# Shaping a nanobody against a peptidase M15A domain protein

The target was a peptidase M15A C-terminal domain-containing protein.

Target sequence: MGITVKYFKREEFNCTHTNNNGMDDVFLEKLDELREACGFPFVITSGYRDPSHPNEVNKEKPGTHSQGIACDIRVRNGVERMNIVHEALKLGFGGIGVARSFVHVDNRDTTPVMWTYS

Starting nanobody, numbered sequentially along the chain: DVQLVESGGGLVQPGGSLRLSCAASGFTASIRFMSWFRQAPGKEREFIGAILVYFGFTYYADSEKGRFTISRDNSKNTLYLQMNSLRPEDTAVYYCAAGPGFRRFRVSGFDYWGQGTLVTVSS

Modelled complex:
């Protein structure tokens, strides 16, 4: 059944459209380390996205969610946002997306990048 | 091609100092950490410390506080290990490694390895 992680069940990352799960085990281990470092429970608002998912269907190449190397973590306030961003930078996550109600983290293998959502 | 070449090893007396170098070439954006490990005869490779390439944060094994310092010269893509107050138990082959650094800097978290440089601490 793959790698055991301390803070998550794989079902928390199921695609909301298809209910399948293509999450990468190495990413989940890294997310487990992030959760440990942050010290508060994570609520996963988006995990794996099947290529047929409405947010992915028009993309020519799979996004990080479709690759199973990304998730969105609910943030309720600026302290949670700051904590996740700070610890994700320290752990070497390659992509960090900052939104009002969530932080996206991913394990992309390109030059590190941070962005905002409008 | 990513290549890592260590140098600076040799024979040194107890109490002495030595600076190891690791010249990196073929560096890619996917490399997040560079690290030093060592392996004494008959033992497993032991993590010494790492540096986060893009932001310079350093991490050291809990057992390696105070005597060893990791640094990196970005202009030359060279990782250094400054070792002070050397002891006979520091005798080992020292390895440079590069990779994502997952799993708390275990060996499996590093994709690229140098050939190693021997450090012998002896009278």
């Amino acid at each position: 059944m793959g790698i055991t992680v301390k803070y998550f069940k794989r079902e928390e990352f199921n695609c909301t459209h298809t209910n399948n799960n293509g999450m990468d085990d190495v990413f989940l281990e890294k997310l487990d380390e992030l959760r440990e470092a942050c010290g508060f429970p994570f609520v996963i608002t988006s995990g794996y996205r099947d290529p047929s998912h409405p947010n992915e269907v028009n993309k020519e190449k799979p996004g990080t969610h479709s690759q199973g190397i990304a998730c969105d973590i609910r943030v309720r306030n600026g302290v949670e946002r700051m904590n996740i961003v700070h610890e994700a930078l320290k752990l070497g996550f390659g992509g960090i997306g900052v939104a009002r109600s969530f932080v996206h983290v991913d394990n992309r293998d390109t030059t590190p990048v941070m962005w905002t959502y409008s | 091609d990513v290549q890592l070449v260590e140098s600076g090893g040799g024979l040194v007396q107890p109490g002495g100092s030595l600076r190891l170098s690791c010249a990196a070439s073929g560096f890619t954006a996917s490399i997040r950490f560079m690290s030093w490990f060592r392996q004494a005869p008959g033992k497993e490779r032991e993590f010494i410390g790492a540096i986060l390439v893009y932001f310079g944060f350093t991490y050291y094994a809990d057992s390696e506080k105070g005597r060893f310092t990791i640094s990196r010269d970005n202009s030359k893509n060279t990782l250094y290990l400054q070792m002070n107050s050397l002891r006979p138990e520091d005798t080992a082959v020292y390895y440079c490694a590069a990779g994502p650094g997952f799993r708390r800097f275990r060996v499996s978290g590093f994709d690229y390895w140098g050939q190693g440089t021997l450090v012998t601490v002896s009278s």

All structures and effects of sequence changes described here came from computational prediction, not from measurement.

## CDR2 and the CDR3 salt bridge

Carrying Y54→R and R103→G, the nanobody was predicted to be a far weaker binder than the starting design. Its Y54, in CDR2, had rested on target P112, while R103, in CDR3, had formed a salt bridge with target E29 and a backbone hydrogen bond to target E33. The variant could not be placed reliably on the target. Losing either the ring or the charge pair could have been responsible, and the start remained the working design.

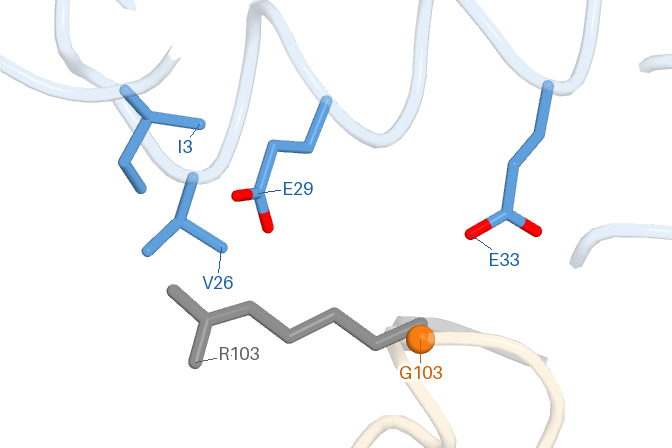
R103→G laid onto the earlier pose near target E29 and E33, with the old side chain gray, the new residue orange and target residues blue. Each close-up shows one of several predicted models, with close polar atoms joined by dashes; only those that persist from model to model count as bonds in the text.

For predicted binding, F57→L together with R103→Q was highly detrimental. Binder F57 had lain against target K90, and leucine offers a smaller surface there, while glutamine lacks the charge that paired R103 with target E29. No dependable binding pose emerged to help separate the two effects, and both replacements were dropped.

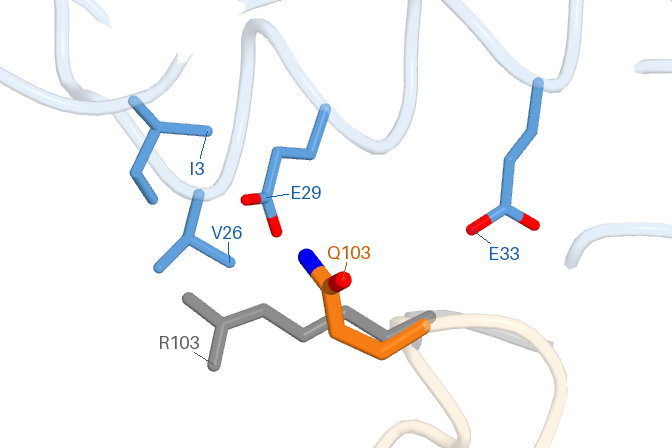
R103→Q laid onto the earlier pose, with target I3, V26, E29 and E33.

With L52→V, the nanobody was expected to bind the target more avidly. The leucine had pressed against target K90 and G92, whereas valine only grazed L89 and K90. Nearby, however, binder F57 gained a contact with target L89, so the shorter side chain may have let its aromatic neighbour settle closer. V52 entered the working design.

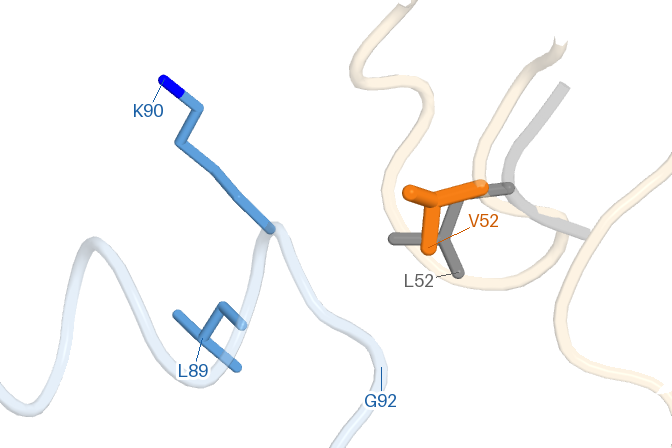
L52→V beside target L89, K90 and G92.

## Around target residues 89 to 92

The F33→V variant's affinity was estimated to be much lower than that of the working design. In CDR1, F33 had leaned on target L91, but valine made no lasting contact with the target. It was probably too short to reach that leucine, despite being hydrophobic, and F33 stayed.

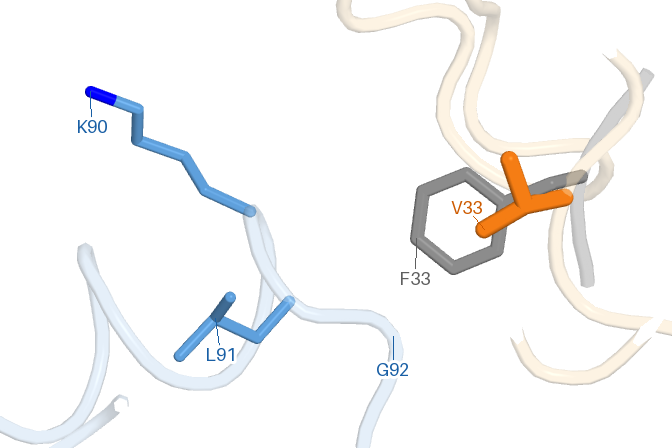
F33→V beside target K90, L91 and G92.

In the variant with A29→Y and R32→L, the modelled association was far weaker than in the working design. Binder A29 had sat against target T110, and R32 had hydrogen-bonded to the backbone of target G92, R108 and T110. A leucine side chain cannot make such bonds, and tyrosine needs much more room than alanine. Either could explain why the variant found no convincing pose, and neither was kept.

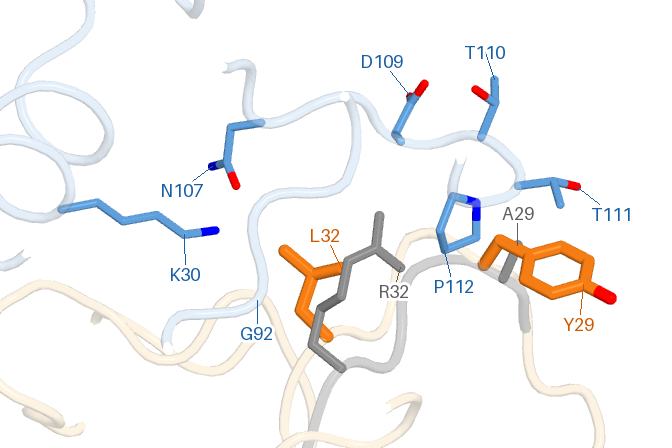
R32→L and A29→Y near target G92, D109, T110 and P112.

Carrying F57→D alone, the nanobody was computed to be a much weaker binder. The phenylalanine had covered target L89 and K90, and with aspartate the nanobody's placement became uncertain. An acid beside a lysine can look attractive, but much of a lysine side chain is hydrocarbon, and this patch appeared to call for a nonpolar partner. The working design retained F57.

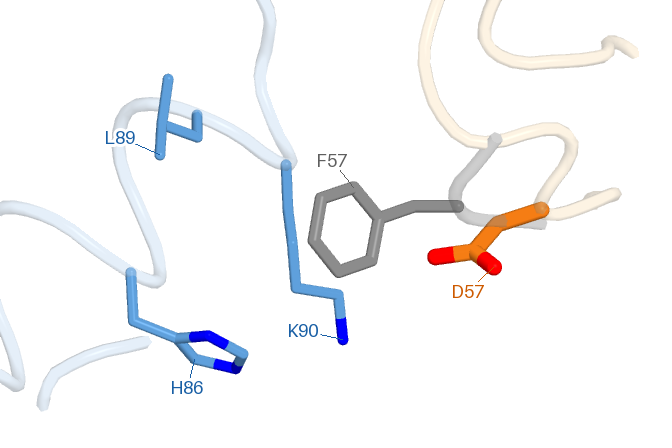
F57→D with target H86, L89 and K90.

## CDR1, CDR2 and the target's 108 to 112 loop

For binding to the target, R32→K with G109→S was predicted to be beneficial. Binder K32 kept the hydrogen bond to the backbone of target T110 but gave up arginine's bonds to G92 and R108. Binder position 109, in CDR3, had no persistent target contact before or after. The contacts did not explain the gain or assign it to either replacement, and both were carried forward.

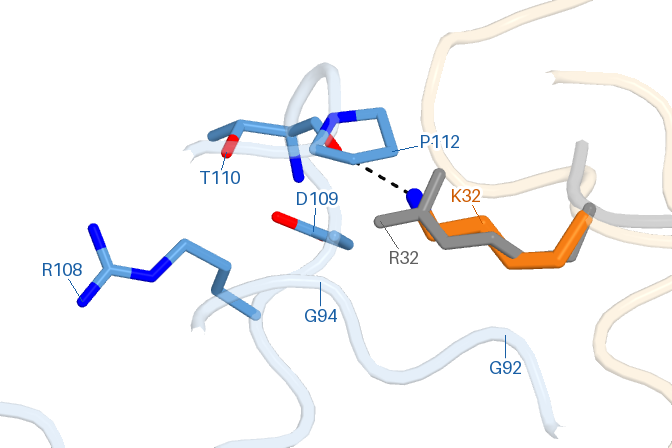
R32→K among target G92, R108, D109 and T110.

With S30→I and Y54→I, the nanobody was expected to bind far less avidly. Binder I30 still touched target D109, but the backbone-to-backbone hydrogen bond made by S30 disappeared. Binder Y54 had lain across target T111 and P112, whereas isoleucine only brushed P112. The hydrogen bond from binder K32 also moved from the backbone of target T110 to that of R108. A shifted CDR1 and the missing ring may both have contributed, and the variant was set aside.

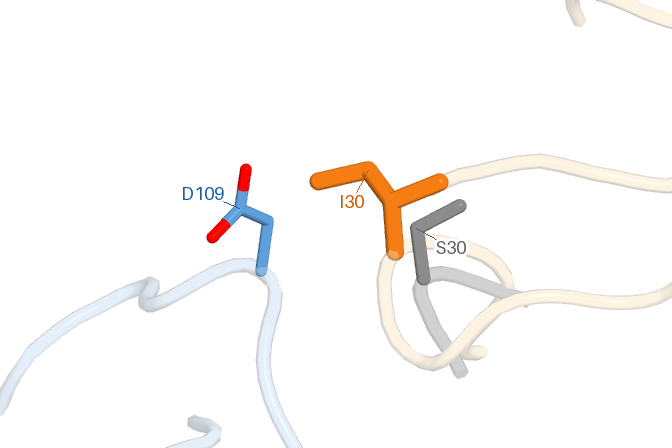
S30→I next to target D109.

The affinity of the variant with A29→P and Y59→W was estimated to be higher than that of the working design. Binder W59 preserved tyrosine's hydrogen bond to the backbone of target K90, and its larger ring added packing against K90 and L91. Binder P29 met target T110 as alanine had, and may have stiffened CDR1. The added packing was a plausible source of the gain, though neither replacement was tested alone. Both joined the working design.

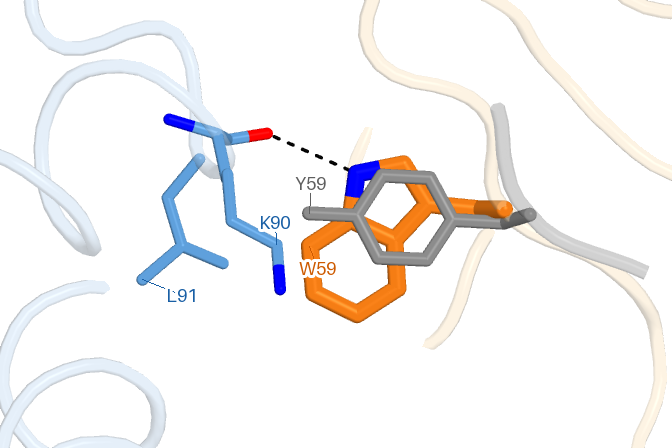
Y59→W beside target K90 and L91.

## The target's 86 to 91 helical stretch and adjoining loops

In the variant with F57→P and R104→A, computed binding was far weaker than in the working design. By then, binder F57 spanned target H86, L89 and K90, while binder R104 only skimmed target E33. The variant had no trustworthy pose and was discarded. Proline, which removes the aromatic surface and constrains the backbone, seemed the likelier cause, although R104→A could not be ruled out.

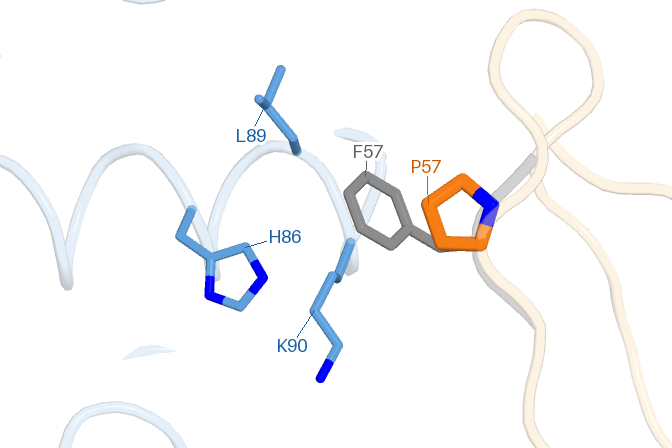
F57→P laid onto the earlier pose, with target H86, L89 and K90.

Carrying P29→F and K32→R, the nanobody was predicted to be a much weaker binder. Arginine recovered its hydrogen bonds to the backbone of target G92 and R108, F29 reached target T111 as well as T110, and CDR3 picked up contacts with target V26 and E33. However, binder S30 lost both its hydrogen bond and its packing with target D109, and binder Y54 came away from target T111. The bulkier pair may have pushed these neighbours out of position, at a cost the new contacts did not repay. P29 and K32 stayed.

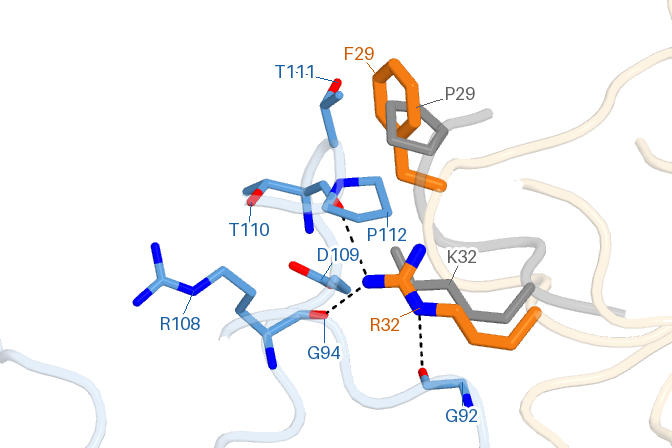
K32→R and P29→F alongside target G92 and R108 through P112.

For modelled binding, F33→I was detrimental. The binder's phenylalanine had been in contact with target L91 and G92, while isoleucine scarcely reached L91. Elsewhere, binder K32 gained a contact with target P112 and binder F102 lost one with target E33. As with valine, a smaller branched side chain seemed unable to match the ring's reach, and F33 was retained.

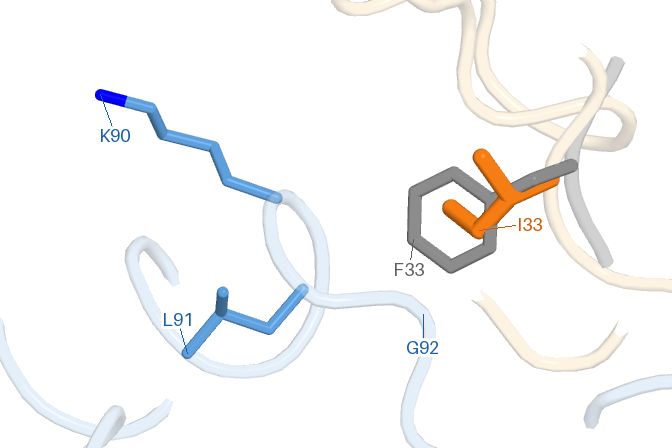
F33→I beside target K90, L91 and G92.

With S30→I and W59→Q, the nanobody was expected to bind less avidly. Glutamine kept the hydrogen bond to the backbone of target K90 but lost tryptophan's packing against K90 and L91. Binder I30 again lacked the backbone bond to target D109. In CDR3, F102 traded target E33 for V26, and R103 gained a backbone hydrogen bond to E33. The loss at either replaced position could have accounted for the decline, and the working design was unchanged.

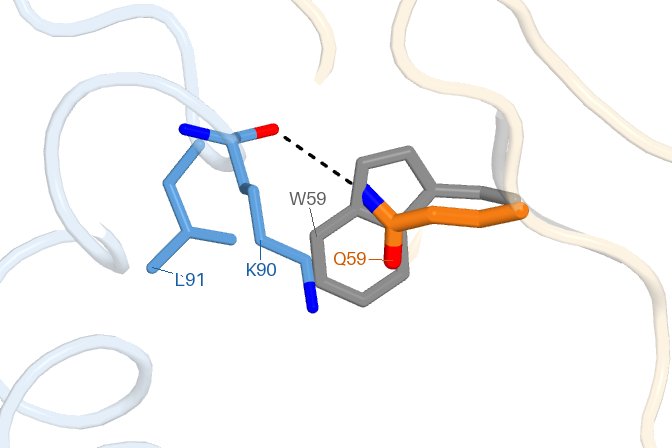
W59→Q beside target K90 and L91.

## Charges in CDR3

The S108→E variant's affinity was estimated to be close to that of the working design. Neither serine nor glutamate at this binder position made a sustained contact with the target, which probably explains why the added charge mattered so little. The replacement was not adopted.

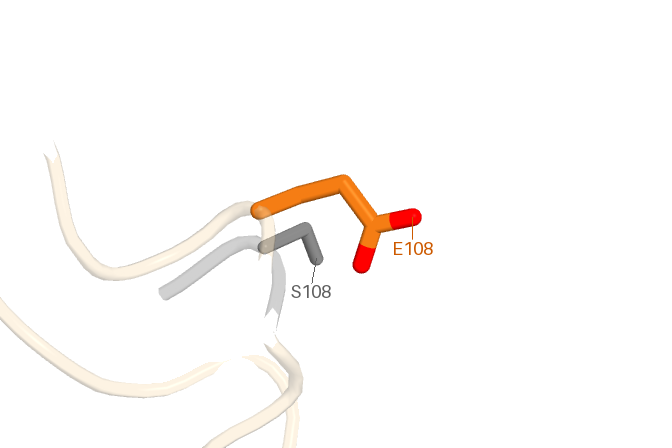
S108→E, with no target residue close enough to be drawn.

In the R103→D variant, predicted binding was weaker than in the working design. The binder's arginine had lain against target E29 and formed a salt bridge with it, whereas aspartate put a negative charge near that glutamate. Attraction had presumably become repulsion. This single replacement supported a role for the positive charge, which the earlier paired replacements at 103 could only suggest. R103 stayed.

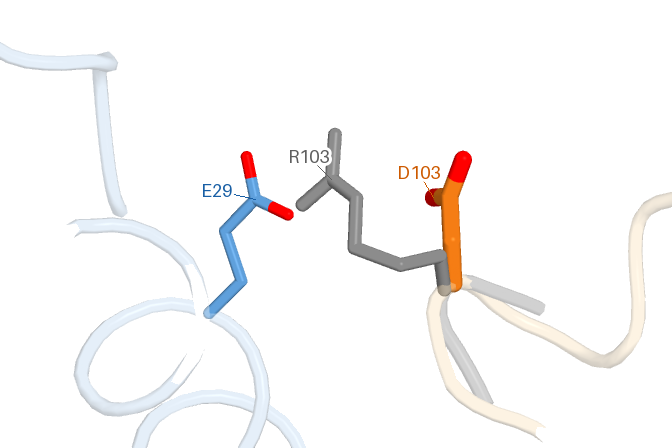
R103→D next to target E29.

## The whole interface

The best design carried A29→P, R32→K, L52→V, Y59→W and G109→S. It was predicted to bind far better than the starting nanobody, and its interface was modelled with confidence.

Final sequence: DVQLVESGGGLVQPGGSLRLSCAASGFTPSIKFMSWFRQAPGKEREFIGAIVVYFGFTWYADSEKGRFTISRDNSKNTLYLQMNSLRPEDTAVYYCAAGPGFRRFRVSSFDYWGQGTLVTVSS

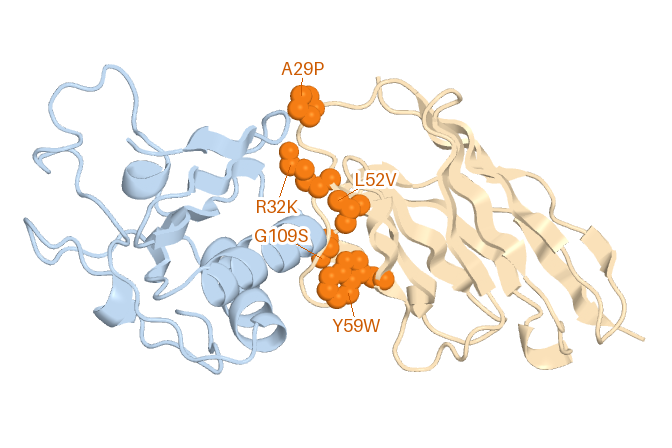
The final complex, with the target pale blue, the nanobody pale orange and the side chains that differ from the start as orange spheres.

The predictions favored a binder that covers target H86 and L89 through G92 with aromatic rings. The clearest cases were binder F33, where smaller hydrophobic residues fell short, and F57, where an acid was very costly. A compact valine suited binder position 52. Tryptophan at 59 combined packing with a hydrogen bond to the target backbone, though its support came only from paired replacements.

Along target D109 to P112, the favored binder had a compact residue at 29, serine at 30 with its backbone bond intact, a hydrogen-bond donor such as lysine at 32, and a ring at 54. These preferences also rested on paired replacements, so each is less certain. In CDR3, the predictions favored a positive side chain at 103, opposite target E29.

The changes to avoid, by the same predictions, were trimming the aromatic contacts, placing an acid at binder position 57 or 103, and adding bulk to CDR1 that disturbs its backbone pairing with target D109.